# Fitting a nanobody to a Sulfobacillus HIT protein

The starting design is a 117-residue nanobody that has no reliably predicted place on its target, a HIT family protein from Sulfobacillus. Every structure and outcome here comes from computer prediction, with no laboratory measurement behind it.

Target: MGSVFSQIVNGELPSFRIQENERFLAFLDIRPVRPGHTLIVPKEEVDHFFDLDEELLQEILIFAKPVSQALKKVTGCERVAAVVAGFDVPHAHLHLIPAFSMSDLDLRQGNSTNPDALRDMAGKIRQAL

Starting nanobody: QVQLAESGGGLVQPGGSLRLSCSASGGILDILRVGWYRQAPGKQRELVASIGMIGDASTNYADSVKGRFTISRDNVEKRVYLEMNNLKPEDTAVYYCNALKWKGEYWGQGTQVTVSS

Backbone model:
């Protein structure tokens, strides 16, 4: 059985999708630190981010670039922070957080959010791509 | 942490019906899926039915219960039901509610269903 992120990639679990290509999927974190908090995952299931093969490591930030630009347009954030941690789900993922201060980089500050708000946010981000 | 409570189990004759209920409290907004599992004595726990809690209410059923069991939800109250019709002795088991979140699964204490004449 694959990780919950593999189940999201395969359509077995719901997600608030933003962008996708043959190797990566971007979708909203359901416990965002700030509105627009996004995850980018490789479709290949690898636990530790730095165990990704070199091609995937080279490409993930290129995939992230237009997503980060859309996040800044939509949220007006000071910076889009990029964070790698990986303690909660054993599937490599990159956080993109619309940050207004250093406290917005604390992943422990995330809270469950109404699914309607997540759907609306994902729509805004997609429109700004 | 989410807390799950099952109810509605009991003793029923073959061909009878029961309705199980699972209620969730605590951190409930990020529950992705709720499922009913069952475990008969000496058997492994098996999925009976599941339903999505975010987005569309997609359902999945074990082949052994298709057409006899129906899963449904009240997504506002985070309550999930299993309507069990035309019950058979082989449906006898402890039925568990399960909630899936990104971090893992949470289980209820279980409710006994016994189908016997």
């Amino acid at each position: 059985m694959g990780s919950v992120f593999s189940q999201i990639v395969n359509g077995e679990l719901p997600s608030f999708r933003i962008q996708e290509n043959e190797r990566f999927l971007a979708f909203l974190d359901i416990r965002p630190v700030r509105p627009g908090h996004t995850l980018i995952v490789p479709k290949e299931e690898v636990d530790h981010f730095f165990d990704l093969d070199e091609e995937l490591l080279q490409e993930i930030l290129i995939f992230a670039k237009p997503v980060s630009q859309a996040l800044k347009k939509v949220t007006g954030c000071e910076r889009v922070a990029a964070v790698v941690a990986g303690f909660d789900v054993p599937h490599a993922h990159l956080h993109l957080i619309p940050a207004f201060s250093m406290s917005d980089l604390d992943l422990r500050q995330g809270n469950s959010t109404n699914p309607d708000a997540l759907r609306d946010m994902a729509g805004k981000i997609r429109q700004a791509l | 942490q989410v807390q799950l409570a099952e109810s509605g189990g009991g003793l029923v004759q073959p061909g009878g019906s029961l309705r199980l209920s699972c209620s969730a409290s605590g951190g409930i907004l990020d529950i992705l899926r709720v499922g009913w599992y069952r475990q008969a004595p000496g058997k492994q726990r098996e999925l009976v039915a599941s339903i999505g809690m975010i987005g569309d209410a997609s359902t999945n059923y074990a082949d052994s219960v298709k057409g006899r069991f129906t899963i449904s939800r009240d997504n506002v109250e985070k309550r999930v039901y299993l309507e069990m019709n035309n019950l058979k002795p082989e449906d006898t088991a402890v039925y568990y509610c399960n909630a899936l979140k990104w971090k893992g699964e949470y289980w209820g204490q279980g409710t006994q269903v016994t189908v016997s004449s």

Residues are numbered sequentially along each chain, without an antibody numbering scheme. Each step edits the running best and is compared with it.

## CDR2 and the body of the nanobody

The first step, G52N + G55A + A57D in CDR2, is predicted to improve binding. The nanobody now settles into a defined position. Its N52 rests on target P14, while A55 lies against target P14, S15 and F16 and makes a backbone hydrogen bond to target R119. Binder D57 has no lasting contact. Replacing glycines may steady the loop, though no single edit can take the credit. All three carry forward.

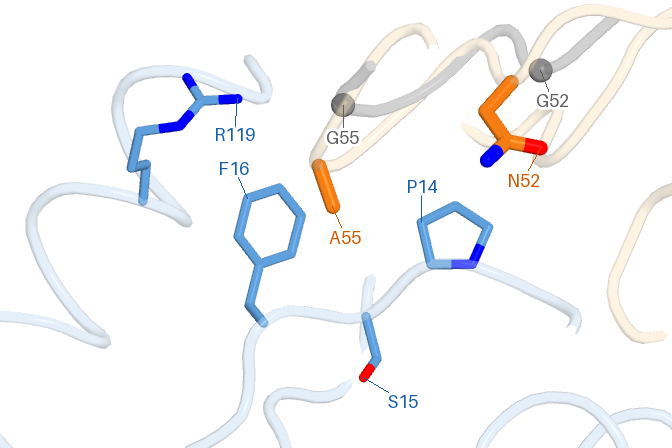
G55A and G52N beside target P14, S15, F16 and R119, with old side chains in gray, new ones in orange and target residues in blue. Dashes in these pictures mark polar contacts in a single prediction; only those that persist from model to model count as bonds in the text.

V34M, in CDR1, also improves predicted binding and is kept. Neither valine nor methionine touches the target consistently. Elsewhere, binder L29 gains target T113 and binder I54 loses target I30. The effect is probably indirect, perhaps through the nanobody's internal packing.

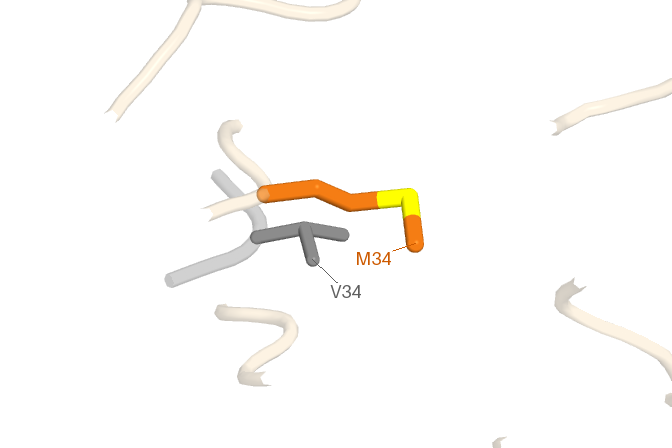
V34M, with no target residue close enough to be drawn.

A55L is predicted to impair binding severely. Leucine keeps alanine's contacts with target P14, S15 and F16 and reaches P115, and binder R33 gains a hydrogen bond to target Q7. However, binder L29 leaves target T113 and binder I54 leaves target P14. The bulkier side chain seems to push the nanobody out of its fit, so alanine stays.

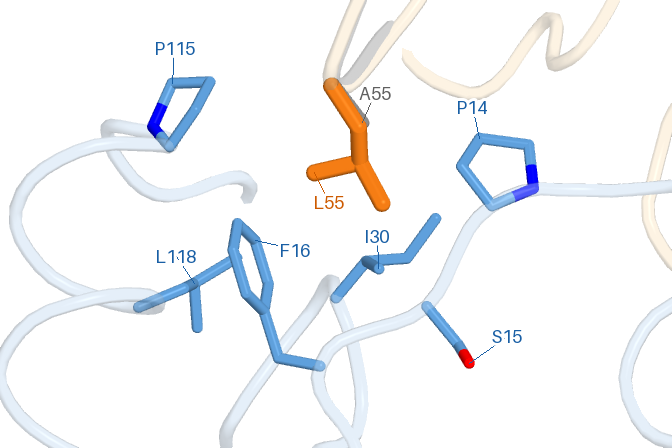
A55L near target P14, S15, F16 and P115, with the old binder laid onto the new pose.

## CDR1 along the target's loops

With L32Y, predicted binding is heavily impaired. Binder L32 had rested on target P14, and with tyrosine the complex has no dependable arrangement. A large aromatic ring may simply not fit there.

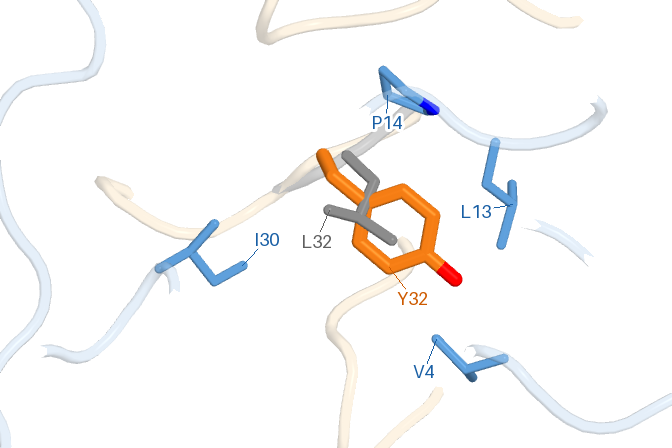
L32Y with target V4, L13, P14 and I30.

L32Y + R33Y is likewise predicted to impair binding greatly, leaving the nanobody's placement uncertain. The edit at 33 removes an arginine that touched target L13 and hydrogen-bonded to the backbone of target E12. Since L32Y is damaging alone, this says little about R33Y except that it brings no rescue.

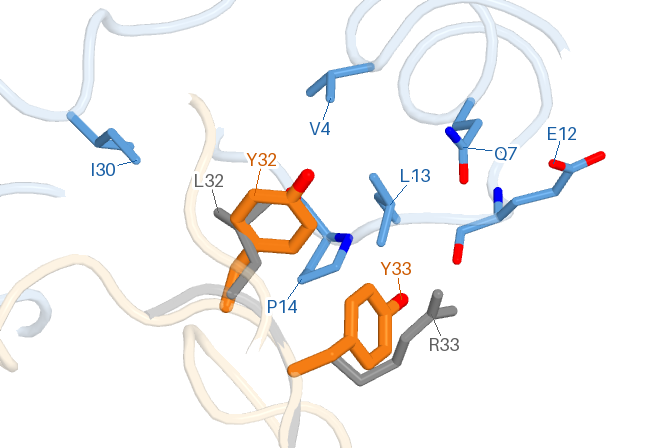
L32Y + R33Y laid onto the earlier design's pose, near target Q7, E12, L13 and P14.

The next step, L29F, impairs predicted binding. Leucine lay against target S112 and T113, whereas phenylalanine shifts along to T113, N114 and P115. Binder L32 also picks up target I30. This largely polar loop may suit leucine better than a rigid ring, and L29 remains.

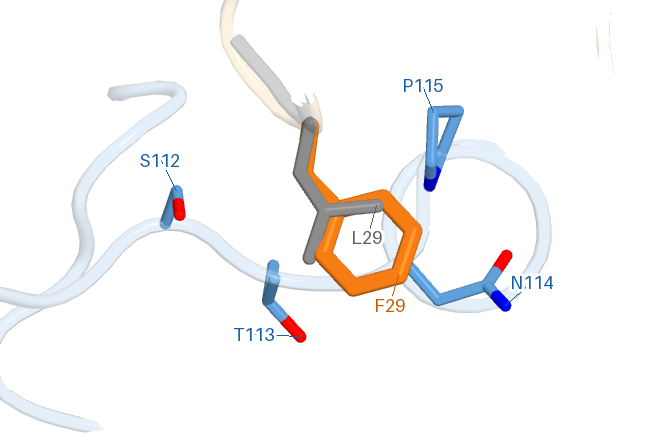
L29F beside target S112, T113, N114 and P115.

## CDR1 and CDR3 around target I30

L32I + W102S is predicted to impair binding sharply. Binder W102, in CDR3, had nestled among target V4, F5, I8, F27, D29, I30 and L39, a mostly hydrophobic pocket, and the variant has no settled position. Small, polar serine could hardly fill that space. It is the likelier culprit, although isoleucine may also disturb the contact between binder position 32 and target P14.

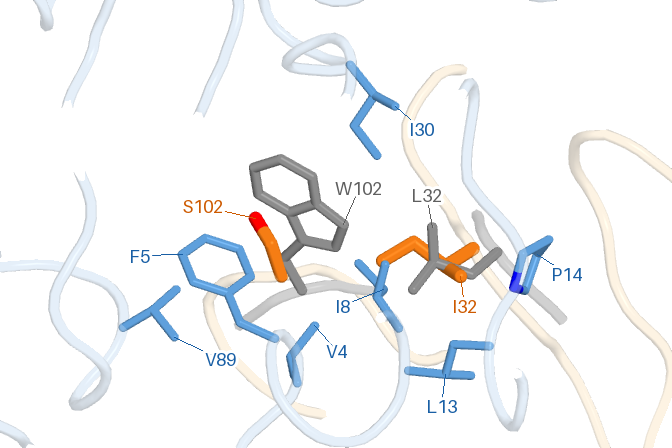
W102S and L32I with target V4, F5, I8, P14 and I30.

For L29P + L32F, the prediction is again a large impairment of binding. The leucines had touched target S112 and T113 (from 29) and P14 (from 32), and without them the docking is unresolved. Phenylalanine may crowd the site as tyrosine seemed to, or proline may bend CDR1 unfavorably.

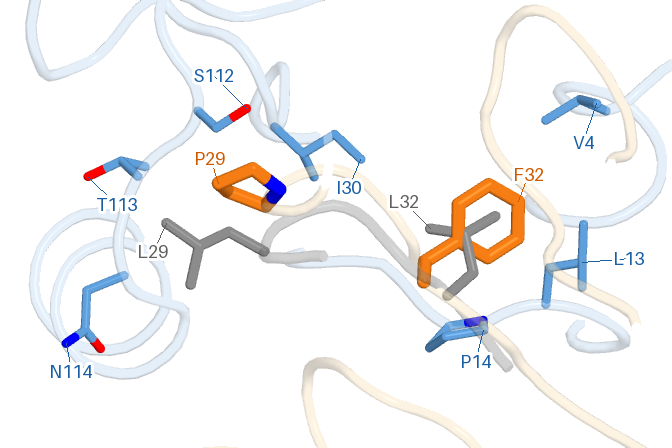
L32F and L29P near target L13, P14, I30, S112 and T113.

R33K is predicted to improve binding and joins the running best. Like arginine, lysine touches target L13 and hydrogen-bonds to the backbone of target E12, while binder L32 now also reaches target I30. The slimmer side chain keeps the positive charge and may let CDR1 sit more snugly.

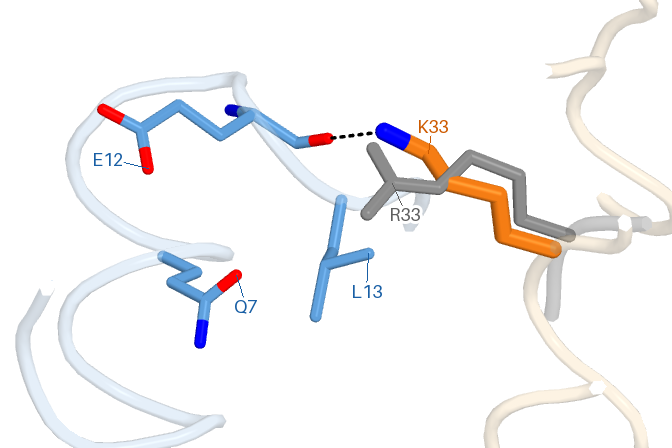
R33K beside target Q7, E12 and L13.

## Around target P14 and R31

Predicted binding is impaired by N52I. Isoleucine touches target P14 just as asparagine did, and CDR2 gains contacts, binder I54 with target I30 and binder A55 with target P14. CDR1 loses out, as its L32 leaves target P14 and I30 and its L29 leaves target T113. The branched side chain appears to draw CDR2 in at CDR1's expense, so N52 stays.

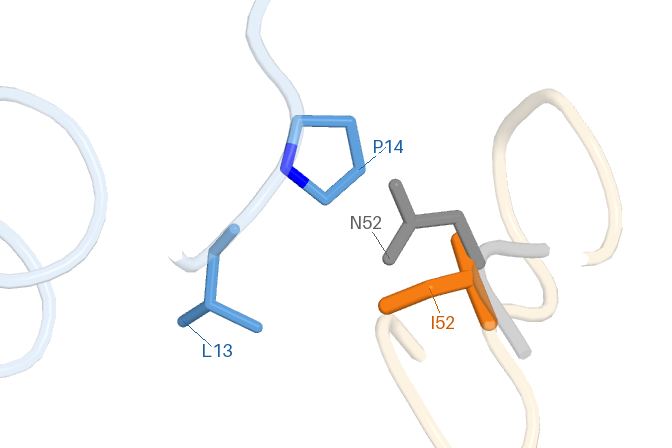
N52I next to target L13 and P14.

D30K brings a steep impairment in predicted binding. Binder D30 had lain against target I30, R31 and S112, forming a salt bridge with R31. With lysine, the nanobody cannot be placed with any certainty. Charge reversal is the natural explanation, since it turns attraction to the arginine into repulsion.

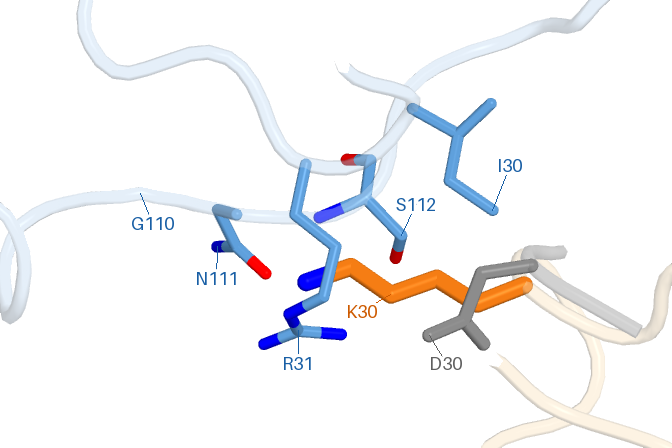
D30K laid onto the earlier design's pose, near target I30, R31 and S112.

A55Q is predicted to impair binding badly. Glutamine retains alanine's contact with target F16 and its backbone hydrogen bond to target R119, and adds a contact with P14 and a hydrogen bond to the S15 backbone. Yet binder L29 loses target S112. As with leucine, a longer side chain at 55 gains locally while CDR1 slips, suggesting that size is the problem.

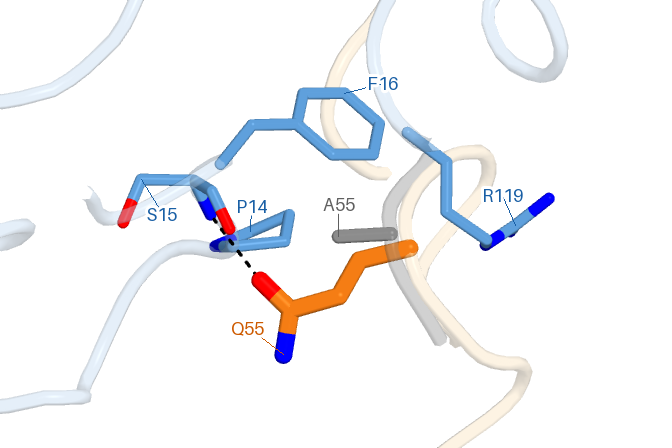
A55Q among target P14, S15, F16 and R119.

## The hydrophobic pocket and its rim

D30Y + W102Y strongly impairs predicted binding, and no reliable complex emerges. The pair removes both the acid that met target R31 and the tryptophan in the pocket. Tyrosine carries no charge for the first role and is smaller and more polar in the second, so either edit could be responsible.

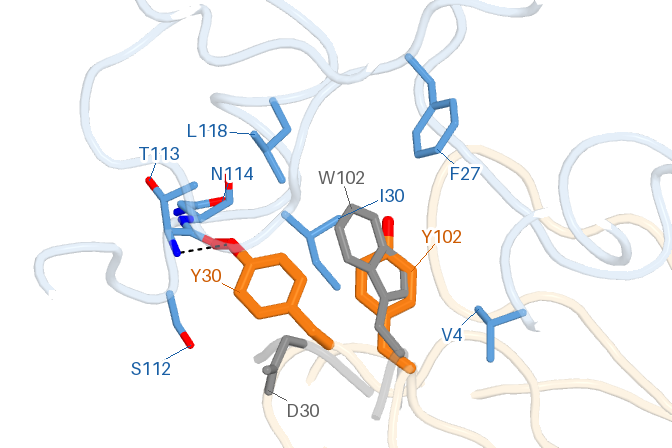
W102Y and D30Y with target V4, F27, I30, S112 and T113.

L29D + W102F is also predicted to impair binding by a wide margin. Phenylalanine still meets target V4, F5, I8, D29 and I30, but falls short of F27 and L39, which tryptophan reached. Aspartate at binder 29 only grazes target S112 and loses T113, while binder I54 trades target P115 for I30. An underfilled pocket and a looser CDR1 may both contribute.

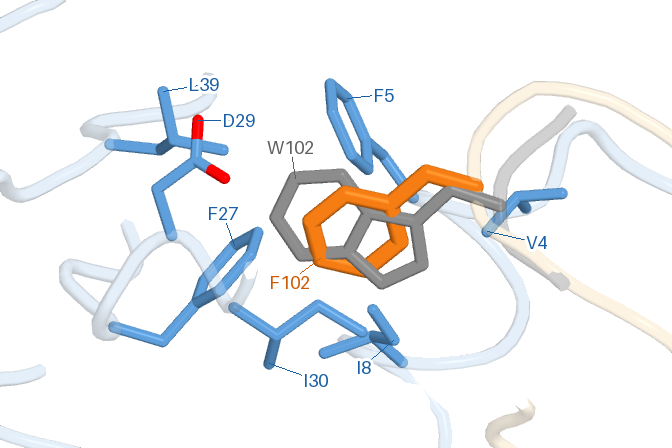
W102F among target V4, F5, I8, F27, D29, I30 and L39.

The step D30A + L100K impairs predicted binding. Alanine gives up the salt bridge to target R31 and merely brushes target I30 and S112. In CDR3, lysine keeps leucine's contact with target L13 but puts a charge near that nonpolar side chain. Binder L32 moves from target I30 to L13, and binder L29 loses target T113. The missing salt bridge is a plausible cause, though the edits cannot be separated.

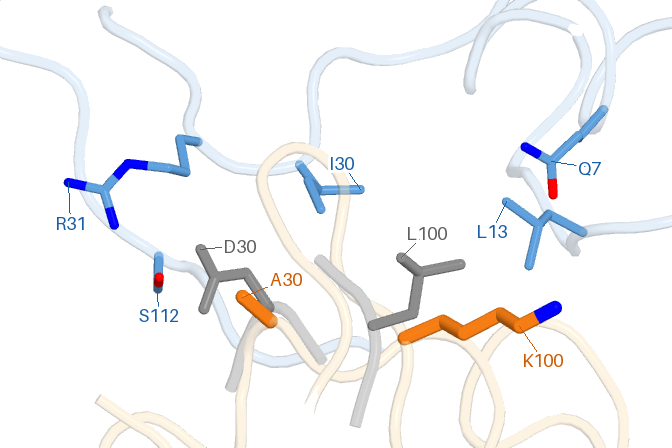
D30A + L100K near target Q7, L13, I30, R31 and S112.

L32P + L100I is predicted to improve binding, and both edits are kept. Proline touches target P14 and I30 as leucine did, and isoleucine preserves the contact with target L13. These unchanged contacts do not explain the gain. Proline might hold CDR1 in a useful shape, or isoleucine might fit more closely.

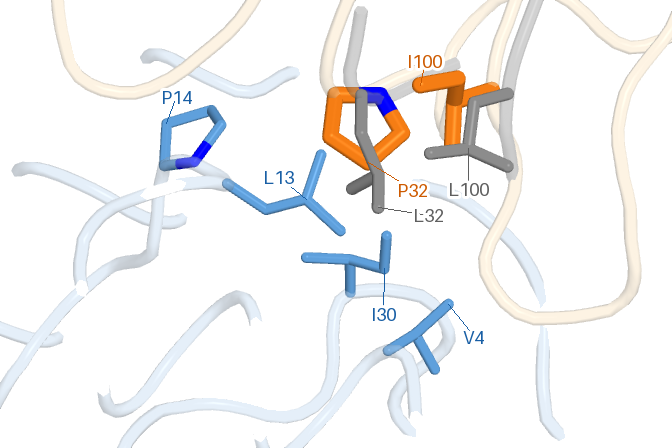
L32P + L100I beside target V4, L13, P14 and I30.

## The assembled interface

The best design overall carries L32P + R33K + V34M + G52N + G55A + A57D + L100I. It is predicted to bind far better than the start, and its interface is modelled with confidence.

Final nanobody: QVQLAESGGGLVQPGGSLRLSCSASGGILDIPKMGWYRQAPGKQRELVASINMIADDSTNYADSVKGRFTISRDNVEKRVYLEMNNLKPEDTAVYYCNAIKWKGEYWGQGTQVTVSS

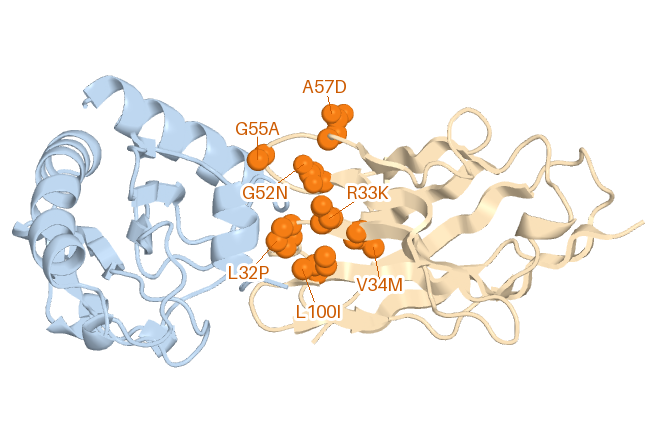
The whole final complex, with the target in pale blue, the binder in pale orange and side chains that differ from the start as orange spheres.

## What this target wants

The predictions favor tryptophan at binder 102, filling the target's hydrophobic pocket as far as F27 and L39. Every replacement fares much worse, though each comes with a second edit. They also favor acidic D30 opposite target R31, and in the final model binder K103 forms another salt bridge, with target D88.

Along the target's E12 to F16 loop, modest side chains are preferred. Binder P32 and N52 rest on P14, K33 bonds to the E12 backbone, and nonpolar I100 meets L13. Binder I54 covers target P14, F16 and P115, while small A55 sits by F16 with its backbone bonded to R119. Leucine suits binder 29, against target S112, and methionine is favored at 34, away from the target.

The predictions argue against aromatic rings at binder 29 or 32, a positive charge at 30, isoleucine at 52 and long side chains at 55. On this surface, an edit that adds contacts in one loop often loosens another, so the fit is best judged as a whole.